# Swapping side chains on a nanobody against a DksA C4-type protein

The target is a DksA C4-type domain-containing protein from Gammaproteobacteria.

Target sequence: MPRDITHKKSHHNAQGPRAMTDDELISEFTRLAERDGKTVLEVGVVTWGGAHSHSPELSWKAFRQWSRPPTNERLAAAQMKALETSRFFRVCRHCKERVNAGHMLDQEICQSCAEKELGVTF

Starting nanobody, numbered sequentially rather than by an antibody scheme: QVQLQESGGGLVQPGGSLRLSCAASGSISGIDRVGWYRQAPGKQREPVAISIRGGGEYYAEPVKGRFTISRDNAQNKVYLQMNSLKPEDTAVYYCWLWETDDGAESWGQGTQVTVSS

The predicted pose of the binder on its target:
């Protein structure tokens, strides 16, 4: 049986995404949804799902809601507020990049920096 | 807020082993990060081992291969098995948990581990 070196390389990329701009973070981790007749800005927090899941998933959290669709100005303000909310996003002390809270190892260091600098495996 | 209490620290000879236990006052099964930090005299507190919900584990480079973190979700306990202990492992060891989606962080009181040379 040939050795499966290709699968080993795939498992090495359990890290979070590369550095993302604020606009990219908003695009990837926020969405508008309709819940109970209201427009809701939801923010996705990365989780690893249940006990037998190896793939990251987004756990969508309600953050702001409106009785009708918000103006573009109100939406942008809410999205910016979400980026500044530490339960959703944190800035890594090491690389200085804003990342999703689920991509942090702890409250200070992101998973990418921990893997590259500290030799961790996720 | 979950309360954490460590036990199992003590004095051990180099090359020895200890098993630290951390009892949590509430459920840990949904907690995204549980782990162990340590603080040696004159140093800042540093991560040692962190278990990520869903199976990922972090180990600081000096302890990799020697220490093993584990959870017992049914009993709400976290363990650190420490083997091949060295004098540089001497520190106060703290149990820690973090619920990443609400930012809640809890720390234990610490347990002293002393590896005599």
């Amino acid at each position: 049986m040939p050795r499966d070196i290709t699968h080993k390389k795939s498992h090495h990329n359990a890290q979070g995404p590369r550095a993302m701009t604020d606009d990219e973070l908003i695009s990837e981790f926020t969405r508008l949804a309709e819940r109970d007749g209201k427009t809701v800005l939801e923010v996705g927090v990365v989780t690893w799902g249940g006990a037998h899941s190896h793939s990251p998933e987004l756990s969508w959290k309600a953050f702001r809601q409106w009785s009708r669709p918000p103006t573009n100005e109100r939406l942008a303000a809410a999205q910016m507020k979400a980026l500044e909310t530490s339960r959703f996003f944190r800035v890594c002390r090491h690389c200085k990049e804003r990342v999703n809270a689920g991509h942090m190892l702890d409250q200070e260091i992101c998973q990418s920096c921990a893997e590259k600098e500290l030799g961790v495996t996720f | 807020q979950v309360q954490l209490q460590e036990s199992g620290g003590g004095l051990v000879q180099p090359g020895g082993s200890l098993r630290l236990s951390c009892a949590a006052s509430g459920s840990i099964s949904g907690i995204d990060r549980v782990g162990w930090y340590r603080q040696a005299p004159g140093k800042q507190r540093e991560p040692v081992a962190i278990s990520i919900r869903g199976g990922g584990e972090y180990y600081a480079e000096p302890v990799k291969g020697r220490f093993t973190i584990s959870r017992d979700n049914a009993q709400n306990k976290v363990y650190l098995q420490m083997n091949s202990l060295k004098p540089e492992d001497t520190a106060v060891y703290y149990c820690w948990l973090w619920e990443t989606d609400d930012g809640a962080e809890s720390w234990g009181q610490g347990t002293q581990v002393t590896v005599s040379s």

All structures and outcomes here were predicted by computer, and none was measured in an experiment.

## Candidate 1: I50L and D101N

The binder's I50, in CDR2, packed against target L105, while D101, in CDR3, formed a salt bridge with target K61. For this binder, I50L with D101N hindered predicted binding, so the starting design remained the reference, the best so far.

L50 still met L105, and N101 hydrogen-bonded to target S59 and K61. Losing the charge pair may have mattered, though the leucine could share the blame.

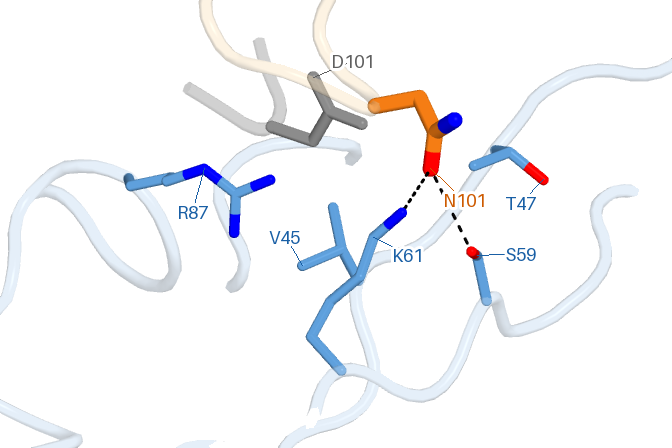
D101N near target T47, S59 and K61, with the old side chain gray, the new one orange and target residues blue. The close-ups each come from a single predicted structure, whose polar contacts are dashed; the text goes by what most predictions agree on, which may be fewer bonds.

## Candidate 2: I50R

I50R replaced the same isoleucine beside target L105. Modelled affinity worsened.

No reliable pose emerged. A long, charged side chain probably suits that greasy leucine poorly.

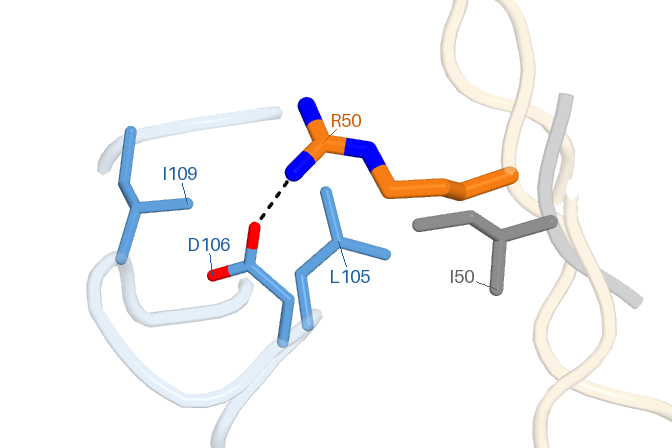
I50R beside target L105, D106 and I109.

## Candidate 3: D102K

The binder's D102, in CDR3, only grazed target R87. Once D102K was made, the predicted interaction was about as strong as before, and the reference stayed.

K102 found no lasting partner. Tolerance of a charge reversal suggests that this side chain contributed little.

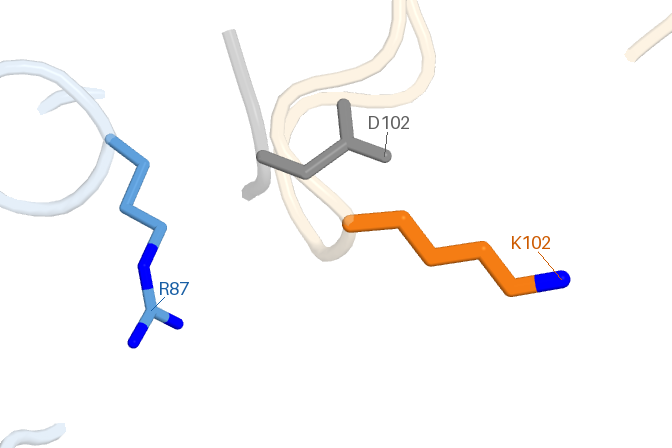
D102K near target R87.

## Candidate 4: G55K and G56P

In CDR2, G55 had no stable contact and G56 just brushed target F122. With G55K and G56P, the binder outperformed the reference in the prediction and took its place.

K55 packed against target W48 and Q111, hydrogen-bonded to Q111 and formed a salt bridge with E115. P56 lightly touched target V120. The lysine's reach and the proline's stiffening of the loop could both have helped.

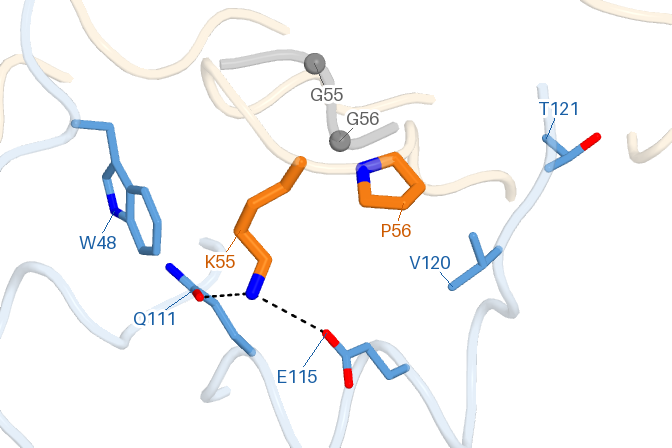
G55K and G56P near target W48, Q111, E115 and V120, with the old binder laid onto the new pose.

## Candidate 5: E99D and A104V

Neither E99 nor A104, both in the binder's CDR3, touched the target consistently. Swapping in E99D and A104V brought a gain in computed affinity, and both were carried forward.

The new residues made no steady contacts either, and K55 lost its salt bridge to target E115. The contacts do not explain this gain.

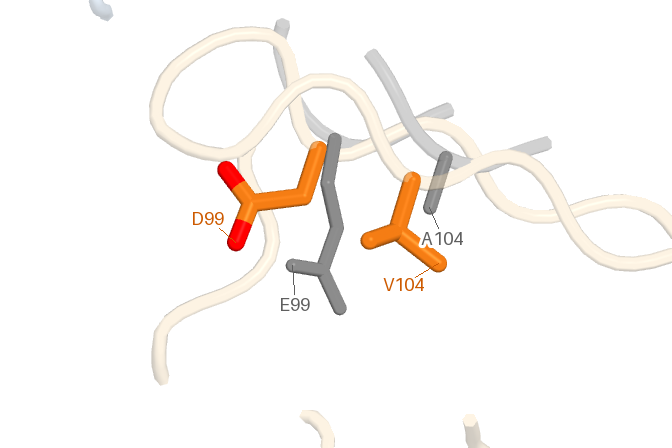
E99D and A104V, with no target residue close enough to draw.

## Candidate 6: Y58H and G103Q

CDR2's Y58 lay against target L105 and A114, and CDR3's G103 skimmed target R87. Together, Y58H and G103Q greatly hindered predicted binding.

H58 kept only L105. Q103 packed on R87 and hydrogen-bonded to target R90, but binder residues 98, 100 and 101 each lost some packing. The smaller, more polar ring may have fitted badly, or the glutamine may have displaced CDR3.

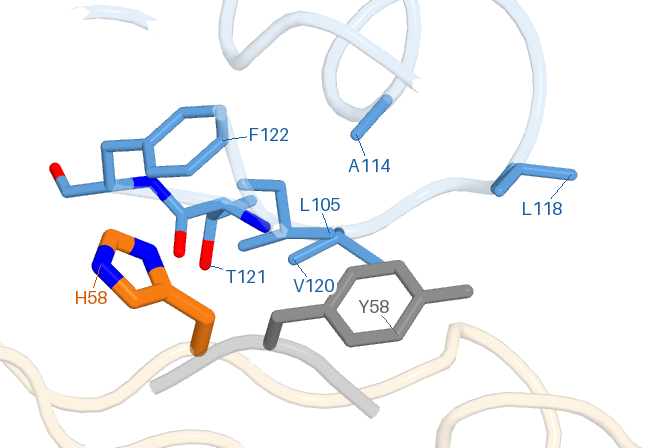
Y58H among target L105, A114 and L118.

## Candidate 7: K55R

The binder's K55 rested on target W48 and hydrogen-bonded to Q111. With K55R, modelled affinity was maintained, and the reference kept its lysine.

R55 preserved both interactions and restored the salt bridge to target E115. That bridge seems to add little, perhaps because water competes for exposed charges.

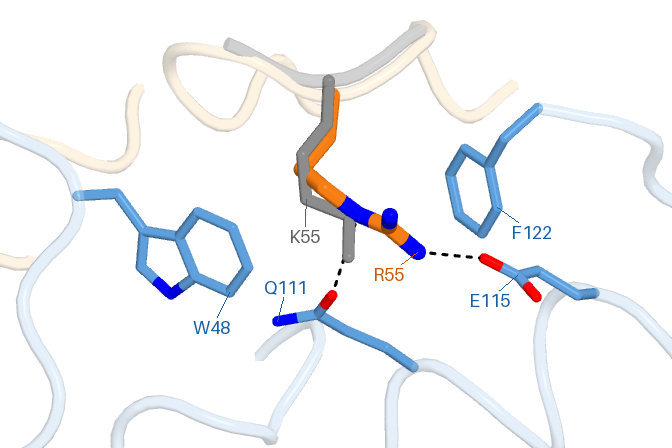
K55R near target W48, Q111 and E115.

## Candidate 8: D32P and D101V

D32, in CDR1, packed against target W48. The binder's D101 packed on T47, hydrogen-bonded to S59, paired with K61's charge and used its backbone to bond to K61 and R87. Once D32P and D101V were made, the predicted interaction was severely undermined.

P32 left W48, and V101 kept only T47. The binder's D102 picked up a salt bridge to K61, without rescuing the design. Losing the polar network is a likely cause, although proline may also have distorted CDR1.

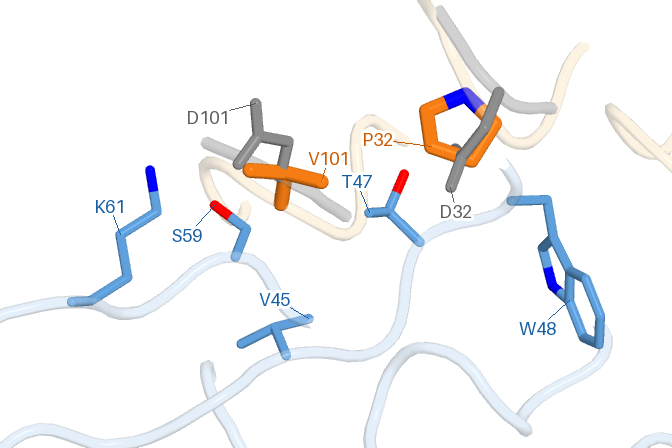
D101V and D32P near target T47, W48, S59 and K61.

## Candidate 9: D32M and D102Q

Here D32M replaced the binder's aspartate against target W48, and D102Q the one at the fringe of target R87. The binder was predicted to underperform the reference badly.

Its placement was uncertain. Since position 102 had tolerated lysine, suspicion leans toward D32M, though it was never tried alone.

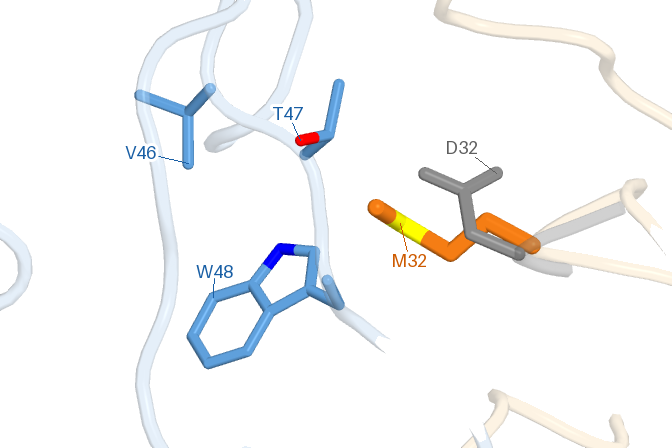
D32M beside target V46, T47 and W48.

## Candidate 10: R33L

R33, in CDR1, hydrogen-bonded to the backbone of target G102 and M104. R33L gave a large loss in computed affinity.

The model could not dock this variant convincingly. Arginine can donate hydrogen bonds to backbone carbonyls and leucine's side chain cannot, so the swap probably removed an anchor.

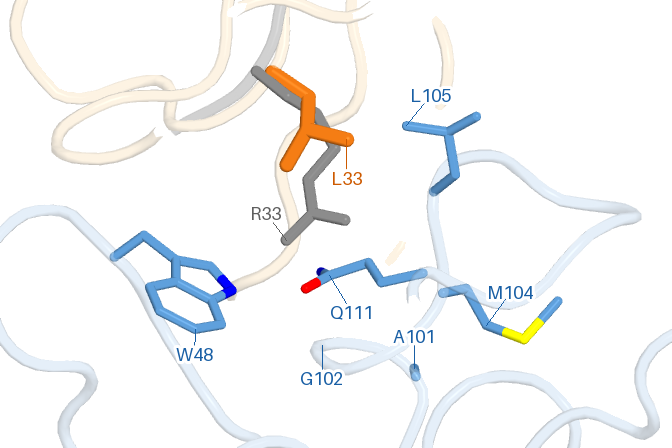
R33L near target G102, M104 and L105, with the variant laid onto the earlier design's pose.

## Candidate 11: R53Y and Y58F

In CDR2, R53 leaned on target W48, and Y58 on L105 and A114. R53Y with Y58F was neutral for predicted binding, and neither was kept.

Y53 extended to target G50 and A51, while F58 held the old contacts and added L118. The hydroxyl at 58 appears dispensable, as one might expect on a hydrophobic patch.

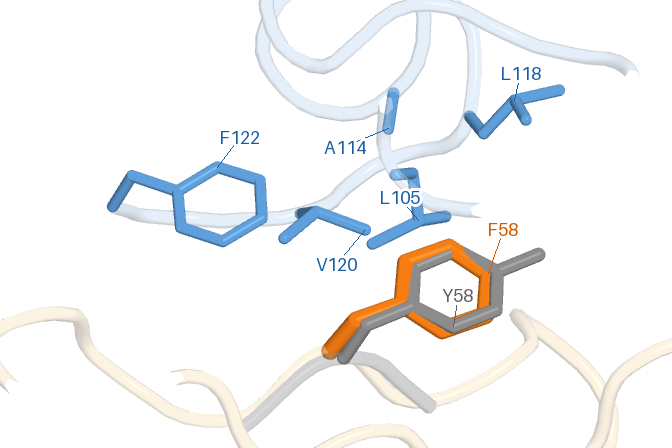
Y58F against target L105, A114 and L118.

## Candidate 12: K55Y and W98Q

The binder's K55 engaged target W48 and Q111, and CDR3's W98 spread across A101, M104, D106 and Q107. After K55Y and W98Q, modelled affinity worsened sharply.

There was no trustworthy pose. Glutamine cannot match tryptophan's broad, flat surface, which may explain the drop, but the tyrosine could have contributed.

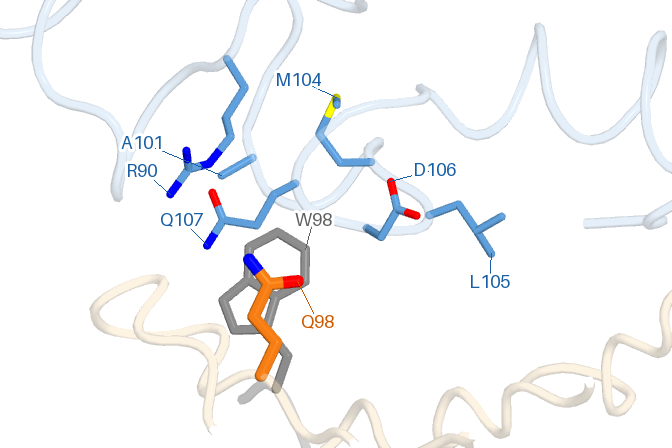
W98Q facing target A101, M104, D106 and Q107.

## Candidate 13: T100V

CDR3's T100 hydrogen-bonded to the backbone of target V46, bonded through its own backbone to R87, and packed on G102. Once T100V was made, the predicted interaction was strengthened, and this became the reference.

V100 gave up those contacts and packed against target A101. Valine is shaped like threonine with a methyl in place of the hydroxyl, so this spot seems to value nonpolar packing over a hydrogen bond.

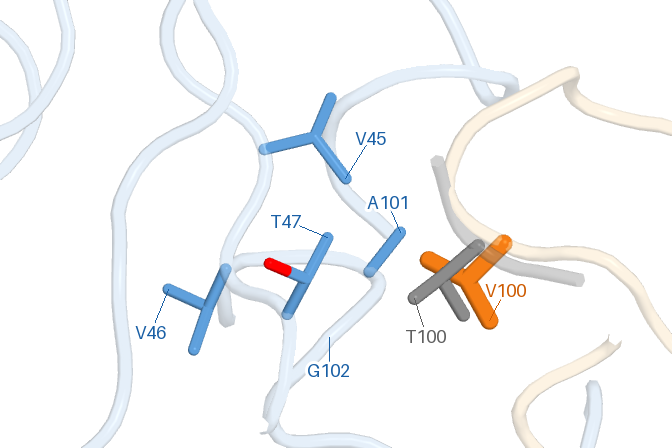
T100V near target V46, A101 and G102.

## Candidate 14: I50D and D101T

The binder's I50 still sat on target L105, and D101 still held its network around T47, S59, K61 and R87. With I50D and D101T, the binder fell far below the reference in the prediction.

No dependable pose was found. Placing a charge against leucine and removing one beside lysine could each be costly.

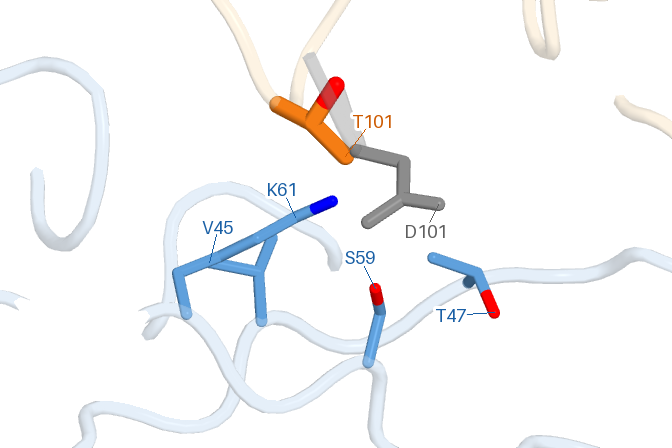
D101T near target T47, S59 and K61.

## Candidate 15: P56L

In this reference, the binder's P56 packed against target F122. P56L produced essentially no change in computed affinity and was not adopted.

L56 only skirted target Q111 and T121, and K55 lost its Q111 hydrogen bond and F122 packing. Neither those contacts nor the proline's rigidity looks essential.

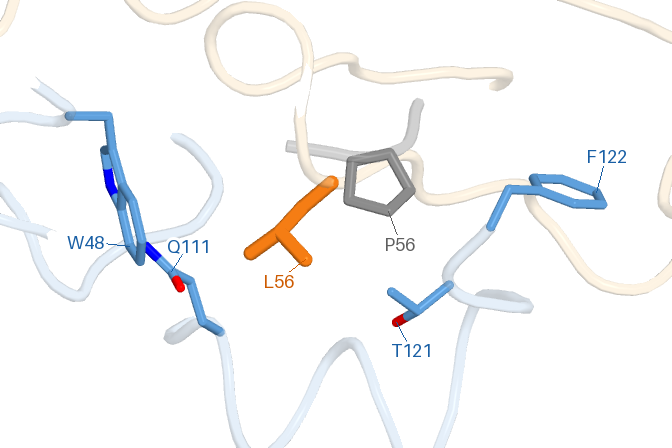
P56L near target Q111, T121 and F122.

## Candidate 16: R53E and P56S

The binder's R53 by now made only glancing contact with target W48 and G49, while P56 rested on F122. R53E with P56S left predicted binding about level, so the reference stood.

E53 packed on target A51, S56 had no regular partner, and a little packing was lost elsewhere. This edge of CDR2 appears forgiving.

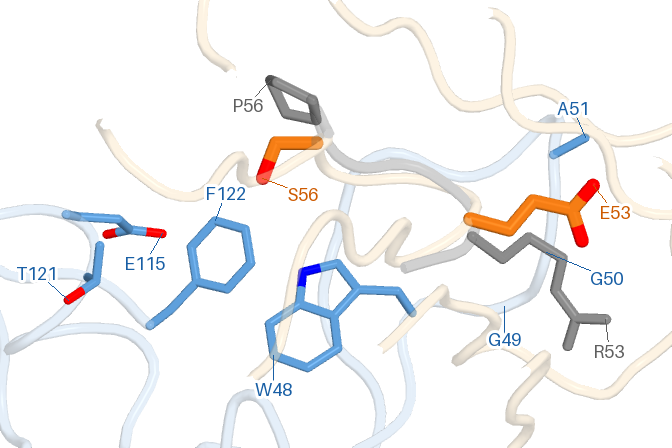
R53E and P56S near target W48, A51 and F122.

## Candidate 17: R53Y and D101H

R53Y replaced the binder's arginine at the margin of target W48 and G49, and D101H the aspartate paired with target K61. Modelled affinity worsened.

Y53 again packed on W48, G50 and A51. H101 kept the hydrogen bonds but not the salt bridge, and W98 lost contact with target R90. As R53Y had been tolerated alongside Y58F, the missing charge is the likelier cause.

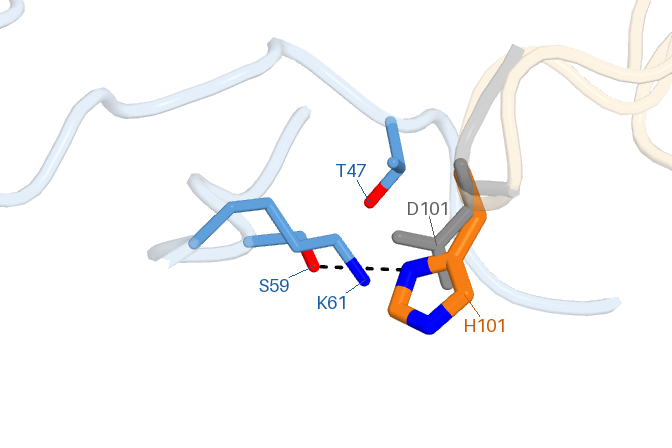
D101H beside target T47, S59 and K61.

## The final design

Candidate 13 was the best overall, carrying G55K, G56P, E99D, T100V and A104V. It was predicted to bind far better than the start, with a confidently modelled interface.

Final sequence: QVQLQESGGGLVQPGGSLRLSCAASGSISGIDRVGWYRQAPGKQREPVAISIRGKPEYYAEPVKGRFTISRDNAQNKVYLQMNSLKPEDTAVYYCWLWDVDDGVESWGQGTQVTVSS

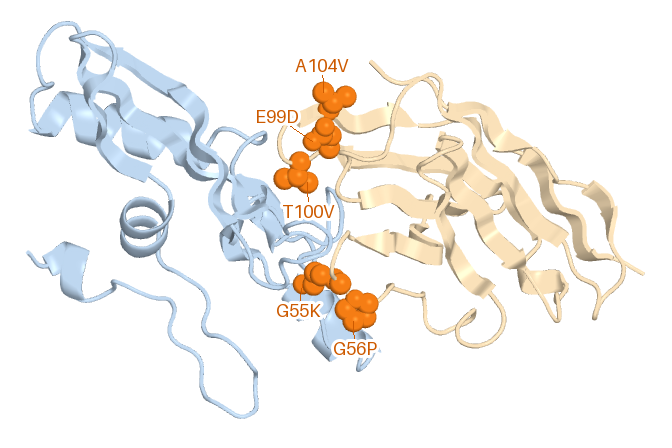
The whole final complex, with the target pale blue, the binder pale orange and side chains that differ from the start as orange spheres.

## What this target wants

The predictions favor a binder that grips the target's stretch from A101 to Q107. That means arginine at binder position 33 for the backbone of G102 and M104, a broad aromatic at 98, and a small nonpolar valine at 100. Target L105 suits isoleucine at 50 and tyrosine or phenylalanine at 58. Binder Y37 and W96 met target D106, and E105 met Q107, but these were never varied.

Beside target K61, the predictions favor aspartate at 101. Every candidate replacing it fared worse, although each carried a second swap. Lysine or arginine serves at 55, near target W48 and Q111. D99 and V104 helped as a pair for unclear reasons, while 53, 56 and 102 seem to allow some variety.

Avoid charge at 50 and the loss of R33, and be wary of replacing D32, W98 or D101, or putting histidine at 58. Extra contacts alone were no guarantee of better predicted binding.